Mutational analysis of a minibinder against a bacterial carrier domain

A methionine lay in the middle of the site, offering a flexible, nonpolar side chain on a helical surface bordered by acidic residues. It belonged to the target, a bacterial carrier domain-containing protein, which a 64-residue minibinder engaged through two helices. None of the binders was made or assayed, and all structures and binding effects were computed.

Target sequence: MTAPSADILRNDVDEIIRRIRPDFKGEIKDADRLREDIGLDSLHAMELLSAVTEKYELDVDIEEVQEVKTVGDVVNFLTTTMG

Starting binder: MDKEEKIAELIDELIEAINGYEIYAKLLKSSSDDPESRRRYRKIMRFTEYLIDELADELEELAQ

Backbone model:
């Protein structure tokens, strides 16, 4: 599978976050922390992981994403995994 | 973050994960004619189960 560009991945990630947290207001920024800034709890994080891995047909373990803390980290993880 | 604050954070995360697992387990039981949803629910439950195990291990290490 050819990896989408980082811009495309970021738009996809933003869309999924908005779906999981439709009440979130404000701009989503690369530096926003998923838990502390966006407000994703552990279930939200698993929903995000499930949605991105389903969309791009990825097979990842939760252990591989432990260091993913920000929106930008999600995009970087995706580019690395699909690259 | 000190040890007791980290333990409290891990307990909160563990409770969130267990509650999420139960939500999706109920959805799985009620989705008999929707194989795509059932696959998605099972995947989320597997991720959540792994997270629960990892959090429990981390708590055990901190609680020496």
């Amino acid at each position: 599978m050819t990896a989408p560009s980082a811009d495309i991945l970021r738009n996809d990630v933003d869309e999924i976050i908005r779906r999981i947290r439709p009440d979130f207001k404000g701009e989503i920024k690369d530096a926003d922390r998923l838990r502390e800034d966006i407000g994703l709890d552990s279930l939200h994080a698993m929903e995000l992981l499930s949605a991105v891995t389903e969309k791009y047909e990825l097979d990842v373990d939760i252990e591989e994403v432990q260091e993913v803390k920000t929106v930008g980290d999600v995009v970087n993880f995706l580019t690395t995994t699909m690259g | 973050m000190d040890k007791e604050e980290k333990i409290a954070e891990l307990i909160d995360e563990l409770i969130e994960a267990i509650n999420g697992y139960e939500i999706y387990a109920k959805l799985l039981k009620s989705s008999s004619d929707d194989p795509e949803s059932r696959r998605r629910y099972r995947k989320i439950m597997r991720f959540t189960e792994y997270l629960i195990d990892e959090l429990a291990d981390e708590l055990e290490e901190l609680a020496q």

Each mutant was compared with the parent sequence, meaning the best design up to that point. Residues belong to the binder unless identified as the target's.

(1) As a result of I44R/F47T/Y50L, predicted affinity decreased. I44 had rested against target S50, F47 against target M46, L49 and S50, and Y50 against target I62. The mutant could not be placed reliably. The loss of two aromatic rings and the arrival of a charge plausibly spoiled this largely nonpolar contact.

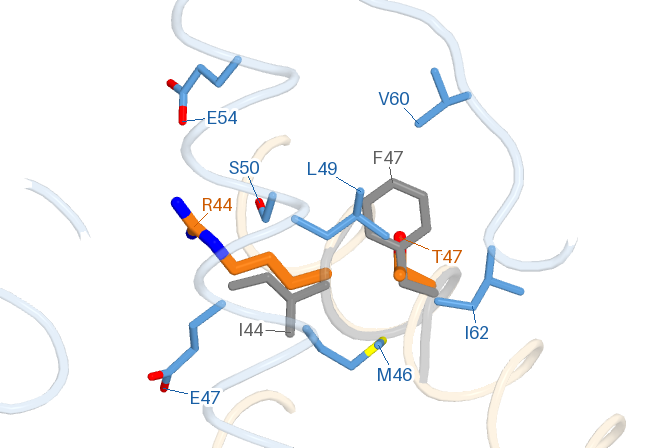
F47T and I44R, overlaid on the parent pose near target M46, L49 and S50, with old side chains gray, new ones orange and target residues blue. Each close-up shows one of several predicted models, with close polar atoms joined by dashes; the text counts only contacts that most of the models share.

(2) Relative to the parent sequence, E16L/I23A/K43Y made the modelled interaction weaker. E16 had formed a salt bridge with target R35 and hydrogen bonds with target S42, which a leucine side chain could not supply. I23 had grazed target L43, and K43 had hydrogen-bonded to target T53. The new contacts remained uncertain.

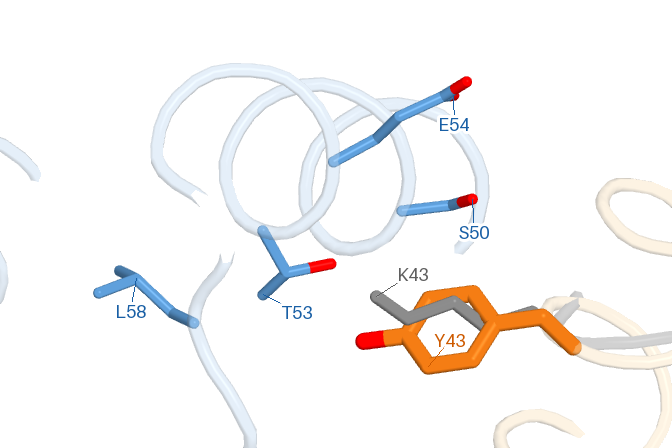
K43Y, overlaid on the parent pose near target T53 and E54.

(3) With E16T/K43E/I44Q swapped in, the design ended up a weaker predicted binder. No dependable pose emerged. The mutations removed the charge paired with target R35, reversed the one beside target T53 and made the contact with target S50 polar, any of which might have contributed.

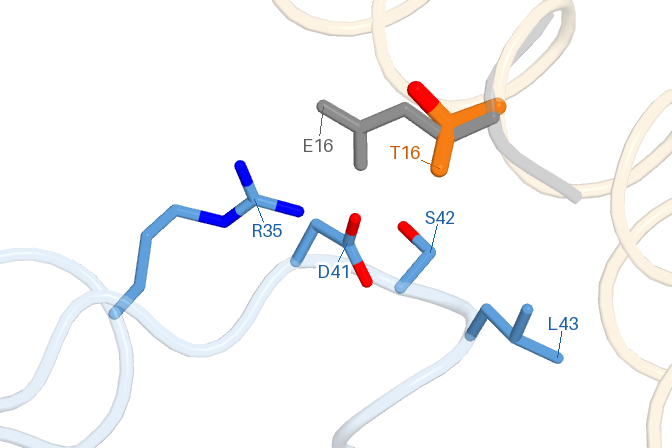
E16T, overlaid on the parent pose near target R35, D41 and S42.

(4) Computed binding strength for S37K/T48G was far higher than for the parent sequence, which this mutant replaced. Position 37 made no consistent contact before or after, and position 48 only brushed target M46, but the binder shifted on the target. E16 gave up its bonds to target R35 and S42, while E13 settled against target D41 and hydrogen-bonded to the backbone and side chain of target S42. Removing the threonine side chain may have allowed this repositioning, although neither mutation was examined alone.

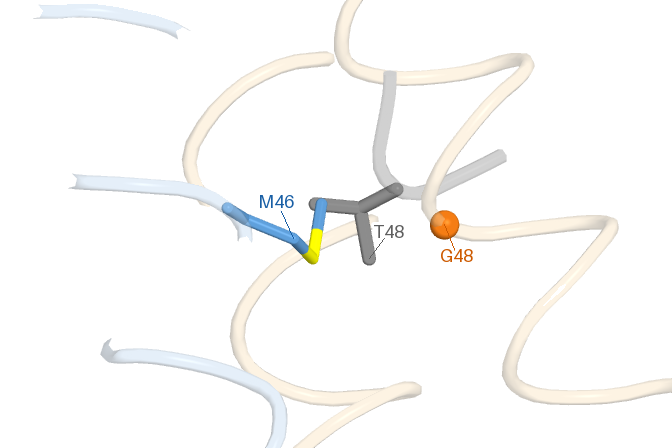
T48G beside target M46.

(5) Taken together, E16Q/G20F/F47I appeared to disfavor predicted binding strongly. In the new parent, E16 lay against target D41, G20 skimmed target L43 and M46, and F47 nestled among target A45, M46, L49 and V65. The mutant had no trustworthy placement, so crowding at position 20 and poorer filling at position 47 were only possible explanations.

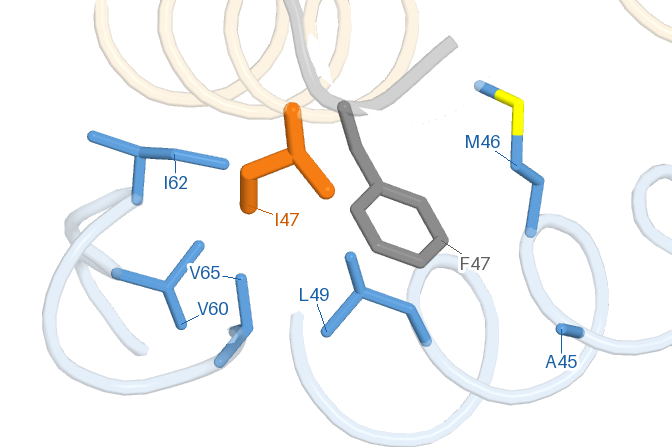
F47I among target A45, M46, L49 and V65.

(6) As far as binding the target went, A17F was predicted to be highly detrimental. Alanine had scarcely reached target S42 and M46, whereas phenylalanine pressed against both. However, E13 lost a backbone hydrogen bond to target S42, and E16 and I23 lost their packing against target D41 and L43, respectively. The ring probably wedged the first helix away from the surface.

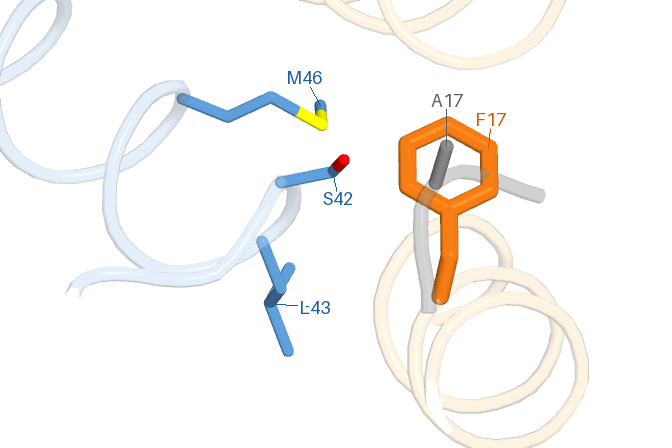
A17F beside target S42, L43 and M46.

(7) After E16K/I23V/K43I, predicted affinity held, and the parent was retained. K16 replaced a like-charge approach to target D41 with a salt bridge, but V23 no longer reached target L43. I43 leaned on target V60, giving up the lysine's hydrogen bond to that backbone and its salt bridge with target D59, while R46 gained contact with target I62. Gains and losses may have cancelled.

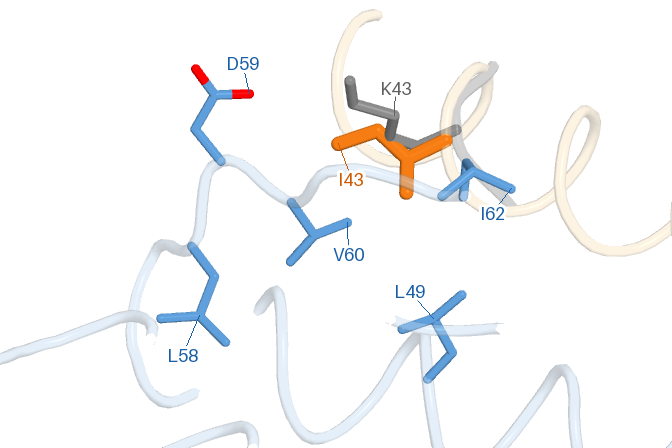
K43I near target D59 and V60.

(8) Compared with the parent sequence, R40L/I44V/F47I made the computed interaction much weaker. R40 had lain across target T53 and E54, while I44 and F47 shared the patch around target M46 and L49. No reliable arrangement was found for the mutant. Shrinking two neighboring side chains may have left that patch poorly covered, though R40L could also have contributed.

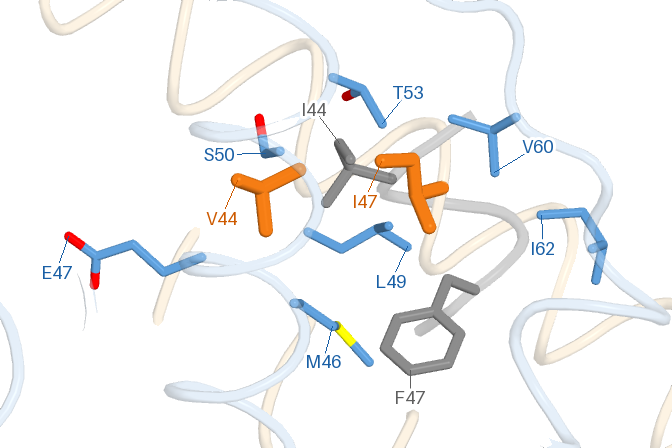
F47I and I44V facing target M46, L49 and S50.

(9) Swapping in E13H/R40V/K43Y left a weaker predicted binder. H13 engaged target R35 and kept a backbone hydrogen bond to target S42, but lost the glutamate's other bonds to that serine and its contact with target D41. V40 still covered target T53 and E54, and Y43 traded the salt bridge with target D59 for packing on target L49, T53, V60 and I62. The added contacts apparently did not repay the lost polar ones.

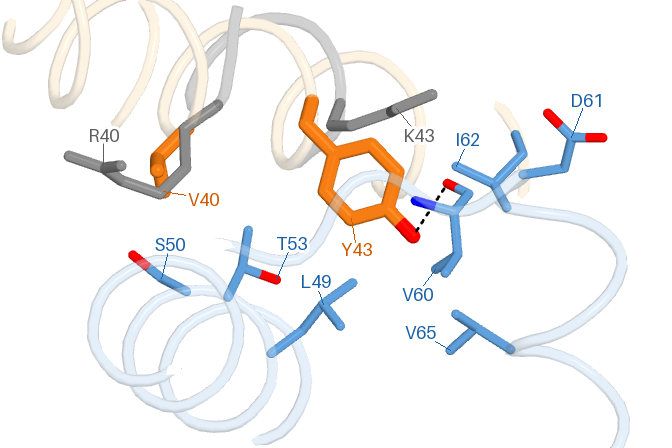
K43Y and R40V near target L49, T53, V60 and I62.

(10) Modelled binding strength for E13R/R40E/F47M seemed lower than for the parent sequence. R13 brought a positive charge close to target R35, E40 lost hold of target T53 and E54, and M47 touched target L49, S50 and V60 while leaving target A45, M46 and V65. The binder shifted, and E16 resumed its original bonds to target R35 and S42. Charge repulsion and poorer packing were both plausible causes.

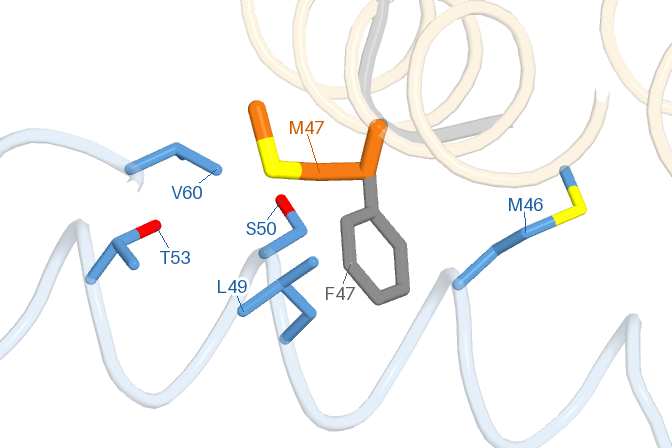
F47M near target L49, S50 and V60, with the parent binder overlaid on the new pose.

(11) Taken on its own, E16A appeared to favor predicted binding, and it was carried forward. Since the fourth mutant, E16 had sat beside the acidic target D41 without its former bonding partners. Alanine fitted against target D41 and S42, probably relieving repulsion while suiting the helix. Glutamine and lysine had also removed the acid from this parent, but accompanying mutations could have masked any benefit.

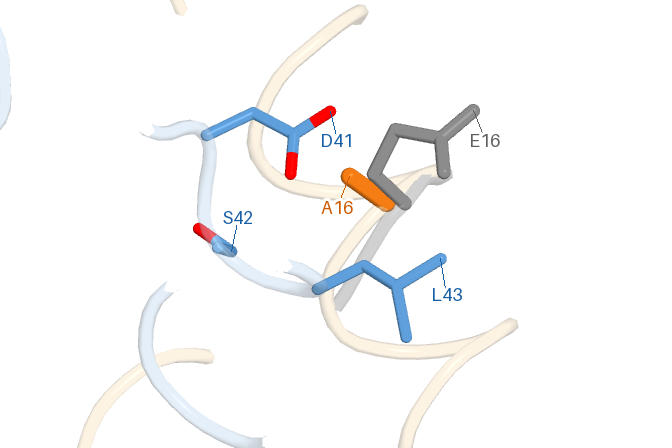
E16A beside target D41 and S42.

(12) For predicted binding, E13N/Y24F/R40V was neutral, and the parent was unchanged. N13 preserved the hydrogen bonds to target S42 but left target R35, which gained a salt bridge with E58. F24 kept its packing while losing a hydrogen bond to target S50. V40 lacked the salt bridge that R40 made with target E54 in this parent, and K43 and F47 lost contact with target I62. These changes may have offset one another.

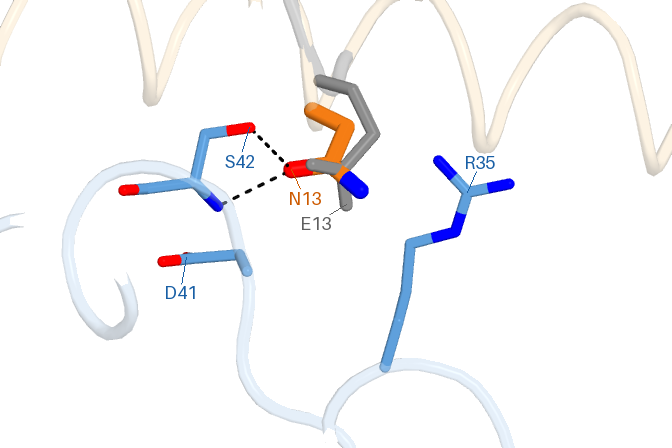
E13N near target R35, D41 and S42.

(13) As a result of K3R/E13N/E36L, computed affinity increased, and the mutant became the parent sequence. N13 again maintained the bonds to target S42, and E58 again paired with target R35, although F47 lost contact with target I62. A neutral amide plausibly suited the neighborhood of target D41 better than an acid. Positions 3 and 36 had no persistent contacts before or after, yet their mutations made the binder more positive toward an acidic target, so the gain could not be assigned to E13N alone.

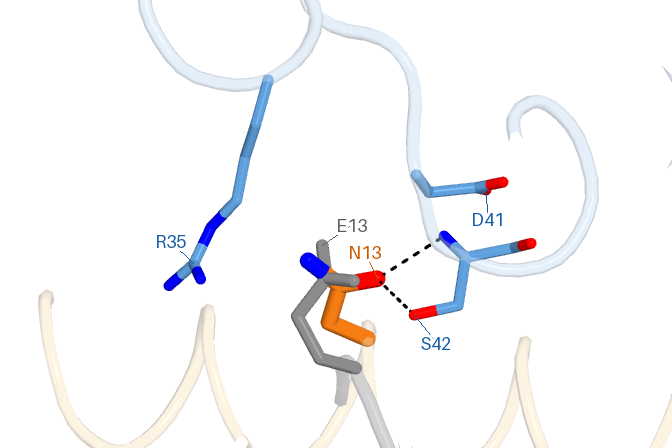
E13N alongside target R35, D41 and S42.

(14) Relative to the parent sequence, R40D made the predicted interaction far weaker. Arginine had stretched over target T53 and E54, whereas the aspartate mutant could not be positioned with confidence. Repulsion from target E54 was a likely cause, since glutamate here had also appeared in a poorer mutant, while the short but uncharged valine could be tolerated.

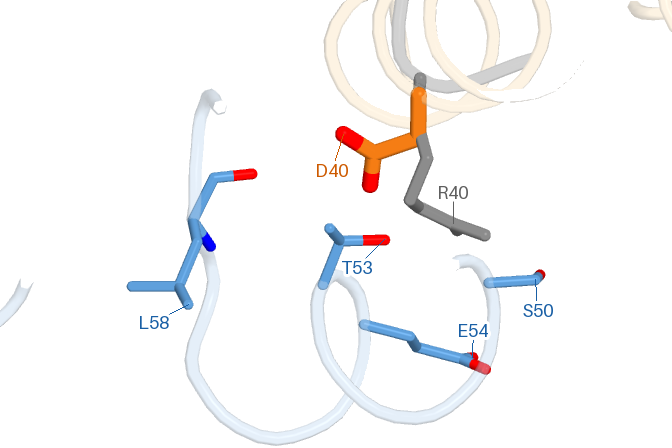
R40D, overlaid on the parent pose near target T53 and E54.

(15) With Y24F swapped in, the design was expected to bind much like the parent sequence, and the mutation was not kept. Both rings lay against target M46 and S50. The tyrosine made no hydrogen bond to the target in this parent, suggesting that its hydroxyl was dispensable.

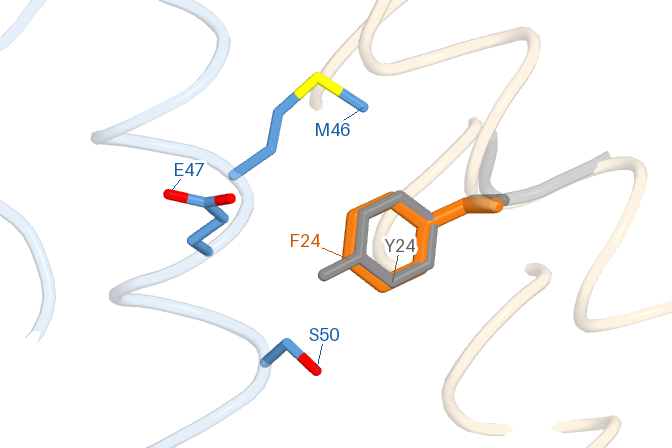
Y24F beside target M46 and S50.

(16) Predicted binding strength for Y24F/R40V/I44V seemed level with the parent sequence, which was retained. F24 and V44 preserved their predecessors' contacts, and V40 covered target S50, T53 and E54. R39 lost its salt bridge with target D59, while K37 gained one with target E54. Tolerance of I44V here suggested that F47I or R40L had been more responsible for the eighth mutant's decline.

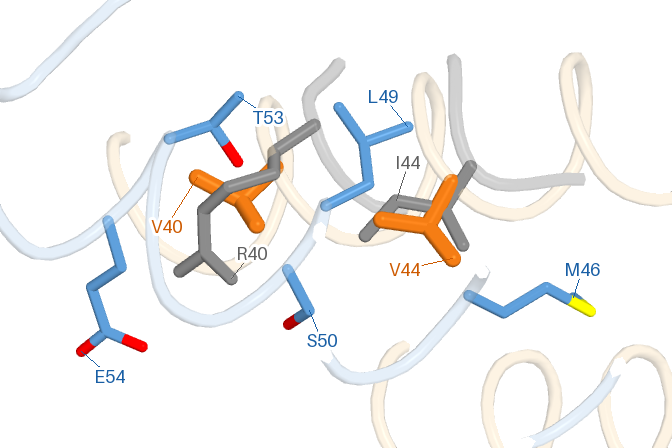
I44V and R40V facing target M46, L49, S50, T53 and E54.

The best design overall was the thirteenth mutant, which carried K3R/E13N/E16A/E36L/S37K/T48G and was predicted to bind far better than the starting binder.

Final sequence: MDREEKIAELIDNLIAAINGYEIYAKLLKSSSDDPLKRRRYRKIMRFGEYLIDELADELEELAQ

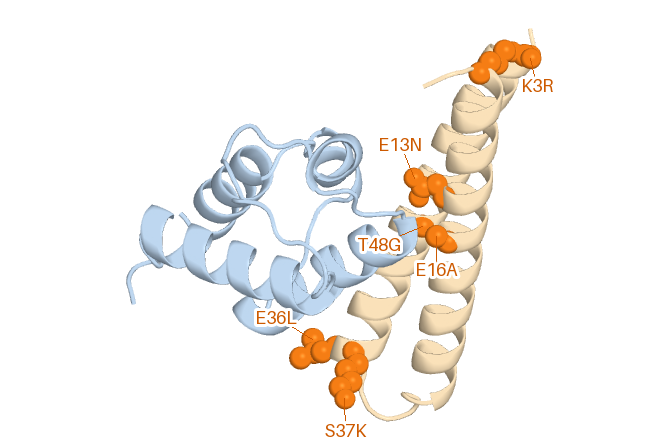
The final complex, with the target pale blue, the binder pale orange and side chains that differ from the start as orange spheres.

Overall, the predictions favored a nonpolar core over target M46 and L49, built from phenylalanine at position 47, isoleucine or valine at 44 and an aromatic ring at 24. Every mutant that replaced F47 fared worse, although each also carried other mutations. Beside target D41 and S42, the preferred design had a hydrogen-bonding asparagine at 13 and a small, uncharged alanine at 16. Glycine at 48 and lysine at 37 brought the largest gain as a pair. At the rim, R39 and K43 paired with target D59, E58 paired with target R35, and position 40 accepted arginine or valine. The predictions argued most directly against a bulky ring at 17 and an acid at 40 and, in the shifted pose, against leaving a glutamate at 16 beside target D41.